The target is the bacterial RNA-binding protein Hfq.

Target sequence: MAKGQSLQDPFLNTLRKEHIPVAIYLVNGIKLQGQIESFDQFVILLKNTVSQMVYKHAISTVVPTRPFSILPPSE

Starting nanobody, numbered sequentially along the chain: QVQLQESGGGLVQPGGSLRLSCAASGFTSDYAILSWVRQAPGEGREWVSYISLAWGETYYADSVKGRFTIARDNVKNTLYLLMDSLKSDDTAVYYCARQLYRWSIRHGNGVEIVWGQGTQVTVSS

Predicted starting complex, target first:
């Protein structure tokens, strides 16, 4: 298992834990929608009416439906 | 060096209207979430409204629903907040923000957020 860093993508983990719906855009222009069920270093398991594997190397971007708590300090 | 600049704030009487503008220099992406956030004196920041370009969805805080409208002009790269029926509780500094999501196989999903400097809205009789 080739983990390149200290842990898996914290944004993916937050999206999974909080059940935030996402749009995954693929490099070929296809848009997928659903919730992240699980993921590892190579794939994301995306759930809508069915579950499908999405290979991370095929992903152009992952966009949540709403901003989640990454606000700068009030200072 | 992307910067956001708000304008359109000012002093208005209760029941009045204002239109805030947020001009962006530089690149705009369909993968962005564009937002208005406000901060009243002595309080934390509050999400007022946002638009998710990828989803085509908008959000309004309950306190402004039915009174405020978020809109975007793609040609001018400008985000608007149309505020009607203003109340004293709407007095705040209003900031626009852009969250741009980027994927990297090496770093996973990342977000870049850019804030404007804010524009003051004061609702006072």
């Amino acid at each position: 298992m080739a983990k390149g860093q200290s842990l898996q993508d914290p944004f993916l983990n937050t999206l999974r834990k909080e059940h935030i719906p996402v749009a995954i855009y693929l490099v070929n222009g296809i848009k997928l929608q659903g919730q992240i069920e699980s993921f590892d270093q190579f794939v994301i398991l995306l759930k809508n009416t069915v579950s499908q594997m999405v290979y991370k190397h095929a992903i152009s971007t992952v966009v949540p439906t709403r901003p989640f708590s990454i606000l700068p300090p009030s200072e | 060096q992307v910067q956001l600049q708000e304008s359109g704030g000012g002093l208005v009487q209760p029941g009045g209207s204002l239109r805030l503008s947020c001009a962006a220099s530089g690149f705009t992406s369909d993968y962005a979430i564009l937002s208005w956030v406000r901060q009243a004196p002595g309080e934390g920041r509050e999400w007022v409204s946002y638009i998710s370009l990828a989803w085509g969805e908008t959000y309004y805080a309950d306190s402004v629903k039915g009174r405020f409208t978020i809109a975007r002009d793609n040609v001018k790269n400008t985000l608007y907040l149309l505020m009607d029926s203003l109340k004293s509780d709407d007095t705040a500094v209003y900031y626009c923000a852009r969250q741009l999501y980027r994927w990297s196989i090496r770093h996973g999903n990342g977000v870049e957020i850019v804030w404007g400097q804010g524009t003051q809205v004061t609702v006072s009789s």

Nothing here is measured in the laboratory: the structures are predicted, and each effect is judged by how the prediction model scores the interface.

The first candidate makes three swaps in the binder's CDR3 loop: Ile105 to Glu, Asn109 to Ser and Gly110 to Phe. Its parent, the starting nanobody, has no reliable placement on Hfq, so the old residues' contacts are unknown. The prediction is essentially unchanged, and the parent stays. Adding a negative charge and an aromatic ring in this combination leaves the binding mode unresolved.

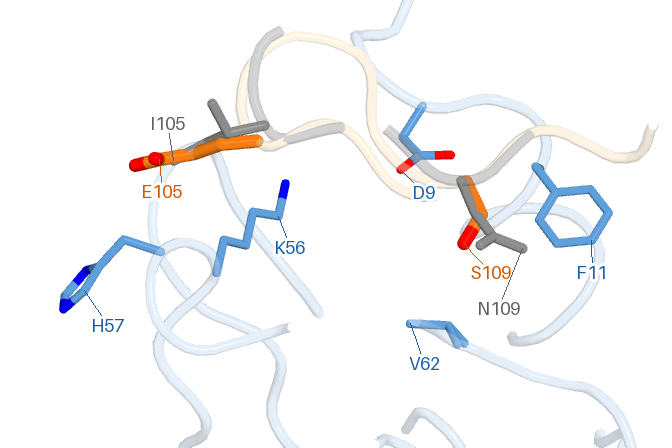
Binder swaps Asn109 to Ser and Ile105 to Glu are shown with Hfq Asp9, Phe11, Lys56 and His57, with old side chains gray, new ones orange and target residues blue. These views use one predicted model apiece and draw its polar contacts as dashes; the discussion ignores those that don't recur across predictions.

The next candidate combines Ser52 to Arg in CDR2 with Asn109 to Gly in CDR3, replacing two small polar residues. It is inferior by the score and is dropped. No dependable contacts explain why, although a long cationic side chain or a more flexible loop could each carry a cost.

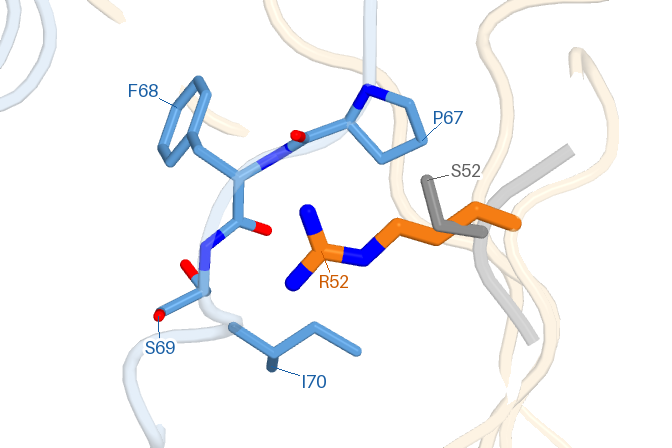
Ser52 to Arg is shown with Hfq Pro67, Phe68 and Ile70, with the old binder overlaid on the new pose.

Tyr31 to Gln removes a ring from CDR1, while Asn109 to Phe adds one to CDR3. Together they come out level with the parent and are not kept. This candidate does have a defined pose: Gln31 lies against Hfq Tyr25, Thr61 and Val63, and Phe109 sits among Hfq Phe11, Leu12, Ile44, Lys56, Ile59 and Val62. That mostly nonpolar patch should suit a ring, so the contacts do not explain the lack of gain.

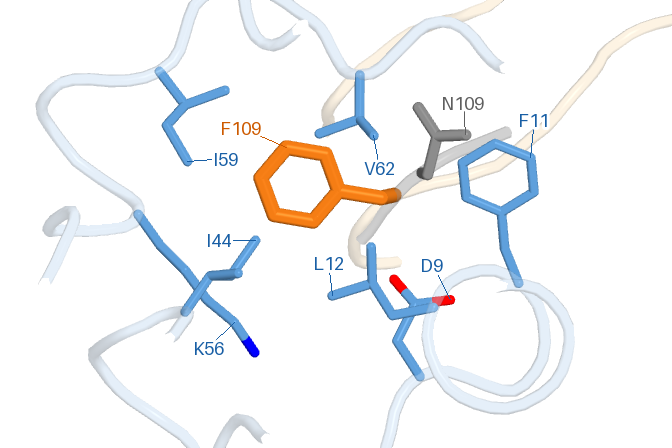
Asn109 to Phe is shown with Hfq Phe11, Leu12, Ile44, Lys56, Ile59 and Val62.

Another candidate carries Tyr31 to Lys in CDR1, with Tyr101 to His and Arg106 to Ser in CDR3. Predicted affinity is about the same, and the parent is retained. The swaps remove two tyrosines and move a positive charge between loops without producing a trustworthy pose.

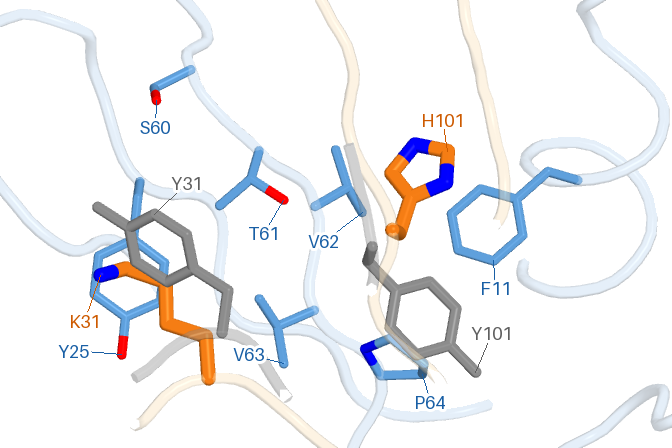
Tyr101 to His and Tyr31 to Lys appear with Hfq Phe11, Tyr25, Val63 and Pro64.

Tyr31 to Ser shortens the CDR1 side chain, while Arg102 to Asn and Gly110 to Met remove a charge from CDR3 and add nonpolar bulk. The candidate is neither ahead nor behind in the prediction and is set aside. Its placement is uncertain, and opposing effects among the swaps cannot be excluded.

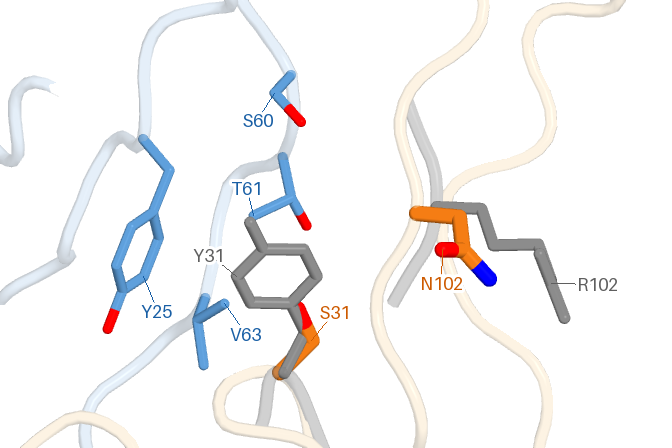
Tyr31 to Ser and Arg102 to Asn appear with Hfq Tyr25, Ser60, Thr61 and Val63.

In CDR2, Tyr50 to Pro and Trp55 to Tyr alter two aromatic residues, and they are joined by Val111 to Glu in CDR3. The combination is predicted to weaken binding, so the parent stands. No contacts can be assigned. Proline may disturb the strand leading into CDR2, but the smaller ring or the new charge could also contribute.

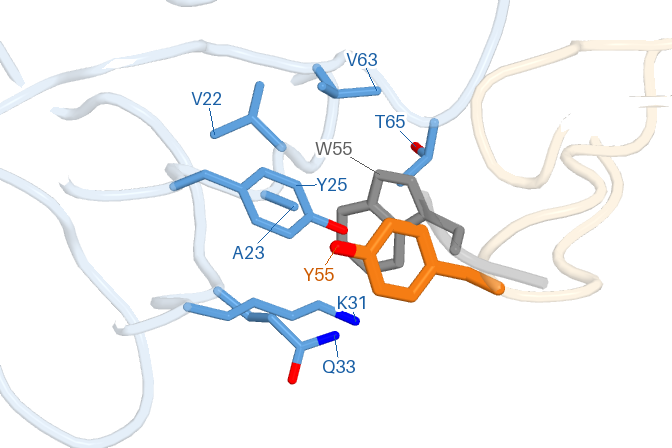
Trp55 to Tyr is drawn with Hfq Tyr25, Lys31, Gln33 and Thr65.

A single swap, Ile33 to Pro, replaces a branched hydrophobic residue in CDR1. It comes out behind in the prediction and is discarded. The pose remains unsettled; proline's restricted backbone and the loss of isoleucine's nonpolar reach are both plausible causes.

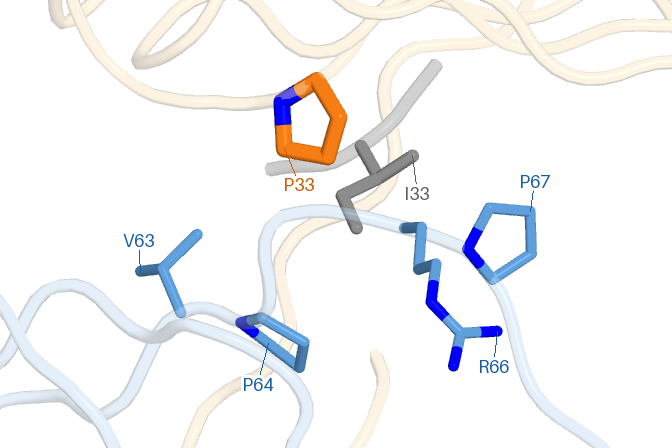
Ile33 to Pro is drawn with Hfq Val63, Pro64, Arg66 and Pro67.

At the same position, Ile33 to Glu introduces a flexible, charged side chain. Predicted affinity is lower than the parent's, and isoleucine stays. There is again no reliable pose, but since glutamate lacks proline's backbone constraint, the simplest shared explanation is that this position benefits from isoleucine's shape and hydrophobicity.

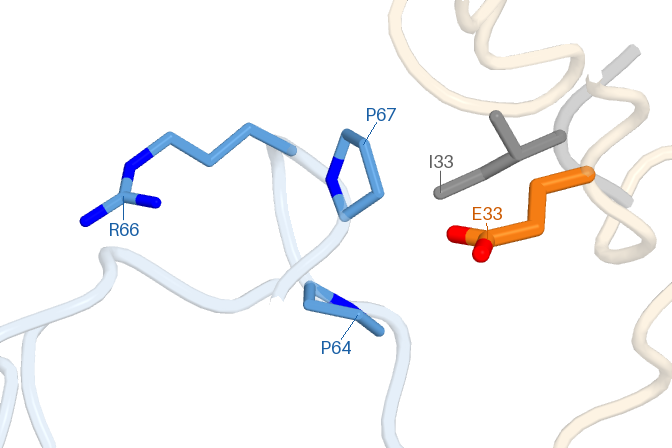
Ile33 to Glu is drawn with Hfq Pro64, Arg66 and Pro67.

Tyr31 to Leu, Tyr50 to Gln and Trp103 to Ile take an aromatic residue out of each CDR. This set is predicted to destabilize the complex and is not carried forward. Losing broad, flat packing surfaces may be responsible, though without a credible pose or separate variants no one swap can be blamed.

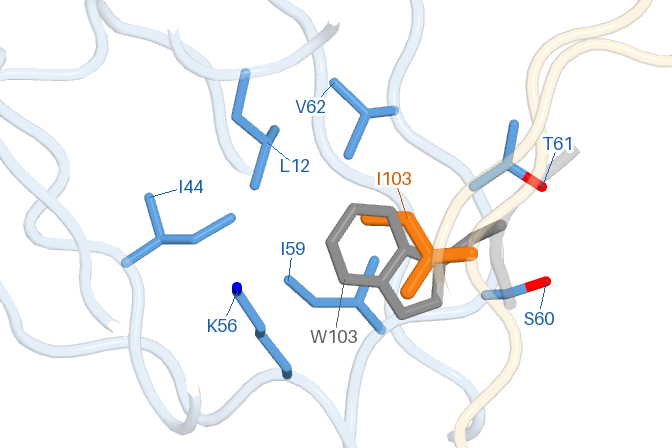
Trp103 to Ile is shown with Hfq Leu12, Ile44, Lys56, Ile59 and Val62.

Tyr50 to Leu, tested alone, keeps this CDR2 position hydrophobic but removes its ring and hydroxyl. The candidate is inferior to the parent by the score and is dropped, with its contacts undetermined. The result suggests that hydrophobicity alone cannot replace tyrosine here, consistent with the combinations containing Pro50 or Gln50.

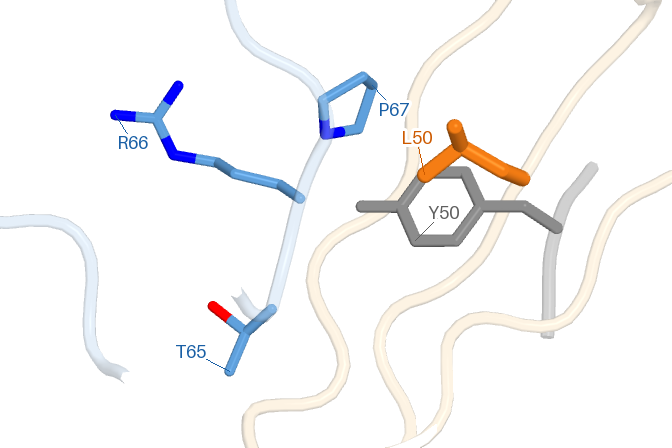
Tyr50 to Leu is shown with Hfq Thr65, Arg66 and Pro67.

The following candidate joins Ser52 to Tyr in CDR2 with Trp103 to Pro and Arg106 to Lys in CDR3. It falls behind in the prediction, leaving the parent in place. The model offers no firm placement. Lysine conserves the charge, so the added bulk at 52 and the exchange of an indole for proline at 103 seem the likelier causes.

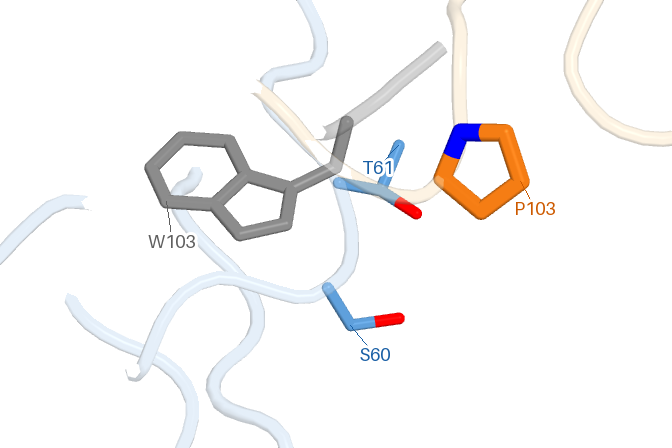
Trp103 to Pro appears with Hfq Ser60 and Thr61, with the old binder superimposed on the new pose.

Gly110 to Val puts a small branched side chain at a CDR3 position that has none. Predicted affinity is far higher, and this candidate becomes the parent. The binder now has a defined pose, yet Val110 only grazes Hfq Phe11, so direct contact hardly explains the gain. Valine may instead restrict the loop to a shape that presents its neighbors to Hfq. The earlier Phe110 and Met110 lack valine's branching next to the backbone, but their accompanying swaps cloud that comparison.

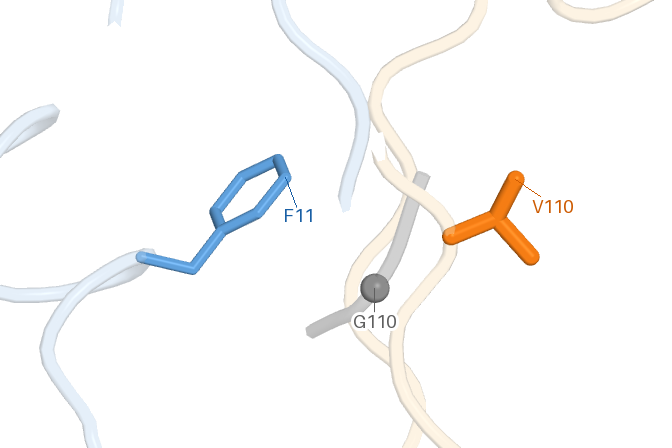
Gly110 to Val is shown with Hfq Phe11.

On this parent, the next swaps are Tyr31 to Leu, Tyr101 to Val and Arg102 to Ile. Tyr31 rests on Hfq Tyr25, Thr61 and Val63, and Arg102 shares the latter two. Tyr101 contacts Hfq Phe11, Pro64, Phe68 and Ile70 and hydrogen bonds to the Phe68 backbone. The candidate is predicted to weaken binding greatly and is rejected. The defined pose is lost, probably because the shorter aliphatic side chains cannot reproduce this packing or the hydrogen bond.

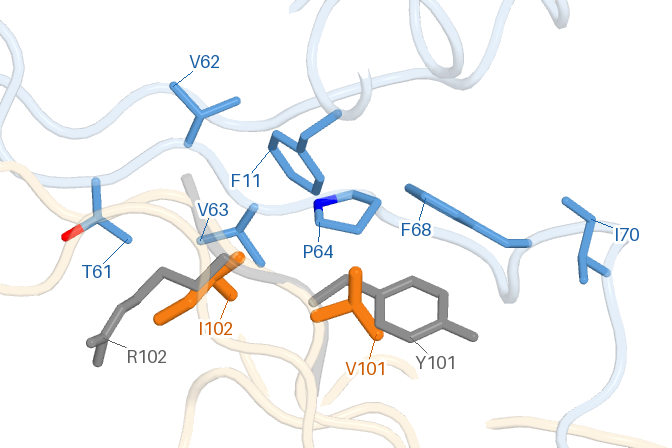
Tyr101 to Val and Arg102 to Ile appear with Hfq Phe11, Thr61, Val63, Pro64, Phe68 and Ile70.

Tyr31 to Leu is then combined with two CDR2 swaps, Ser52 to Ala and Trp55 to Val. In the parent, Tyr31 meets Hfq Tyr25, Thr61 and Val63, Ser52 touches Hfq Thr65, and Trp55 spans Hfq Lys31, Gln33 and Thr65. The candidate is superior by the score, and all three swaps pass into the new parent. Ala52 keeps its contact, while Leu31 loses Hfq Thr61 and Val55 loses Hfq Lys31. These reduced contacts do not account for the gain, though a more compact CDR2 may sit more comfortably around Hfq Thr65. The tolerance of Leu31 here points to binder positions 101 and 102 as the likelier source of the preceding loss.

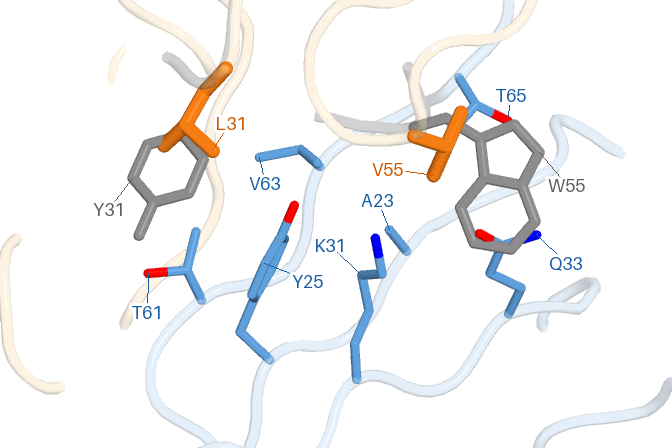
Trp55 to Val and Tyr31 to Leu are drawn with Hfq Tyr25, Lys31, Gln33, Thr61, Val63 and Thr65.

Leu31 to Tyr returns the CDR1 ring, alongside Val111 to Asn in CDR3. Beforehand, Leu31 touches Hfq Tyr25 and Val63, and Val111 lies against Hfq Phe11. The pair is predicted to stabilize the complex, and both swaps are carried forward. Tyr31 regains Hfq Thr61, and Asn111 stays against Phe11. Elsewhere, binder Ile33 reaches Hfq Pro64, and Tyr101 gains contact with Hfq Leu15 and a hydrogen bond to the Phe11 backbone, while binder Gln99 loses Hfq Pro67. Fuller coverage of the target's strands and a closer fit against its helix may both help, but the swaps cannot be credited separately.

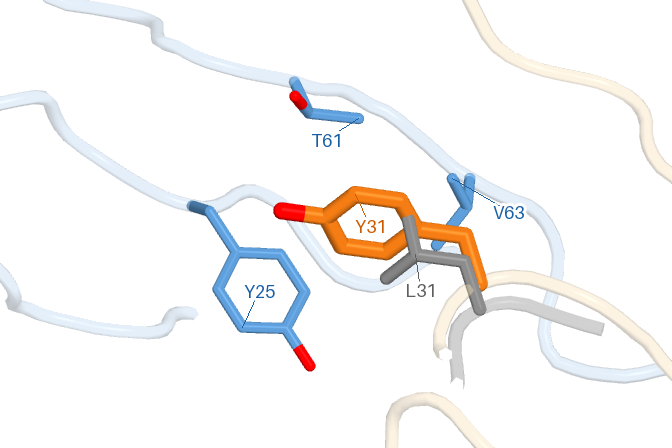
Leu31 to Tyr is drawn with Hfq Tyr25, Thr61 and Val63.

A further candidate has Val55 to Asn and Glu57 to Gln in CDR2, with Ala97 to Tyr at the base of CDR3. Val55 contacts Hfq Gln33 and Thr65, Glu57 only brushes Gln33, and Ala97 has no persistent partner on the target. Predicted affinity is lower, so the parent is kept. Asn55 retains only Thr65, and neither Gln57 nor Tyr97 engages Hfq consistently. Binder Tyr101 loses Hfq Leu15 and its hydrogen bond to Phe11, and binder Asn109 also leaves Phe11. Poorer packing at 55 could be responsible, as could a shift in CDR3 caused by the bulky Tyr97.

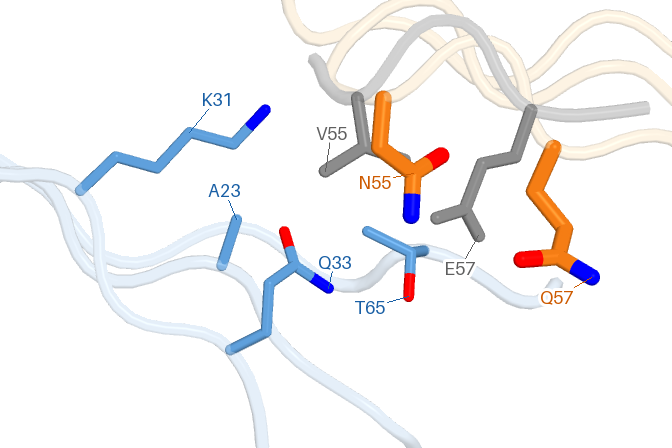
Val55 to Asn and Glu57 to Gln appear with Hfq Ala23, Lys31, Gln33 and Thr65.

Trp103 to Tyr, Asn109 to Tyr and Ile113 to Glu all fall in CDR3. Trp103 nestles among Hfq Leu12, Lys56, Ile59 and Val62, hydrogen bonds to Asp9, and pairs backbone to backbone with Val62. Asn109 touches Hfq Phe11, and Ile113 lies on Hfq Ile70. The candidate comes out far behind in the prediction and is not adopted. Tyr103 keeps Leu12 and Val62, including the backbone bond, but loses Asp9, Lys56 and Ile59, and both new tyrosines contact Hfq Gln8 and Phe11. Binder Tyr101 loses Hfq Leu15 and its hydrogen bond to Phe11, and Arg106 loses Hfq Val27. Tyrosine probably fills the tryptophan site poorly, and Glu113 puts a charge against the nonpolar Ile70, but the individual costs are not isolated.

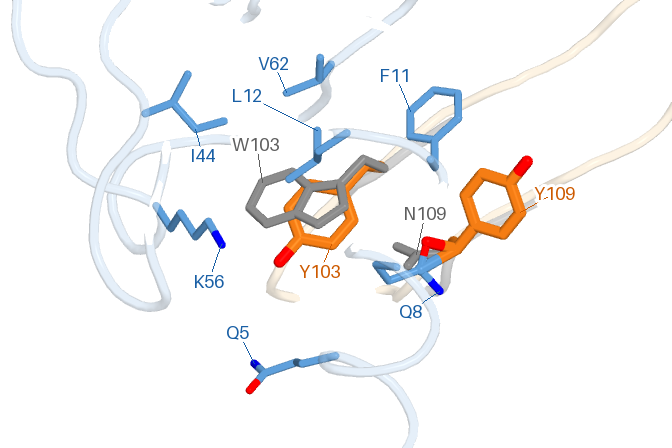
Trp103 to Tyr and Asn109 to Tyr are shown with Hfq Gln8, Phe11, Leu12, Lys56 and Val62.

The best design overall differs from the start by Ser52 to Ala, Trp55 to Val, Gly110 to Val and Val111 to Asn. It is far superior to the start by the score, and its interface is modelled with confidence.

Final sequence: QVQLQESGGGLVQPGGSLRLSCAASGFTSDYAILSWVRQAPGEGREWVSYIALAVGETYYADSVKGRFTIARDNVKNTLYLLMDSLKSDDTAVYYCARQLYRWSIRHGNVNEIVWGQGTQVTVSS

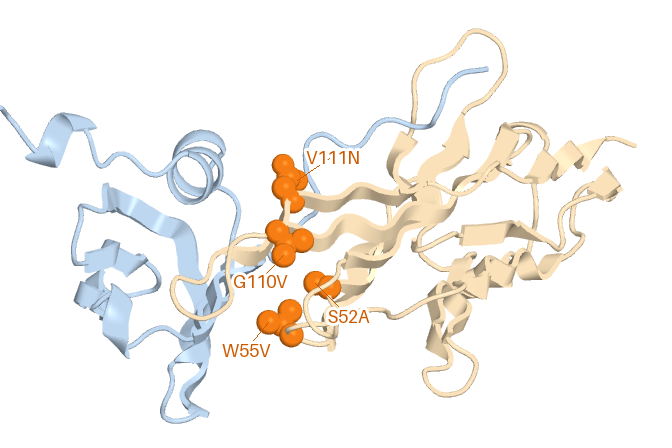
The whole final complex is shown with Hfq pale blue, the binder pale orange and side chains that differ from the start as orange spheres.

Against Hfq, the predictions favor aromatic anchors that combine nonpolar packing with hydrogen bonds. In CDR3, Trp103 occupies the patch formed by Hfq Leu12, Lys56, Ile59 and Val62 and bonds to Asp9, while Tyr101 bridges the helix at Hfq Phe11 and Leu15 to Pro64 and Phe68. Binder Tyr31 and Arg102 cover the strand at Hfq Thr61 and Val63, although position 31 tolerates other residues in some combinations. Valine at binder position 110 gives the clearest single gain, probably by shaping the loop.

The target's loop from Thr65 to Pro73 calls for a largely hydrophobic surface. Binder Ile33 and Tyr50 meet Hfq Arg66 and Pro67, Ile113 meets Hfq Ile70, and framework residues Arg45, Trp47, Tyr95 and Trp115 extend the contact. Compact nonpolar residues at binder positions 52 and 55 appear to suit Hfq Thr65, though that evidence comes from combined swaps. The predictions disfavor proline or glutamate at binder position 33 and leucine at 50. With less certainty about each swap, they also argue against bulk at 52 or 97, a charge at 113, short aliphatic residues at 101 and 102, and replacing Trp103.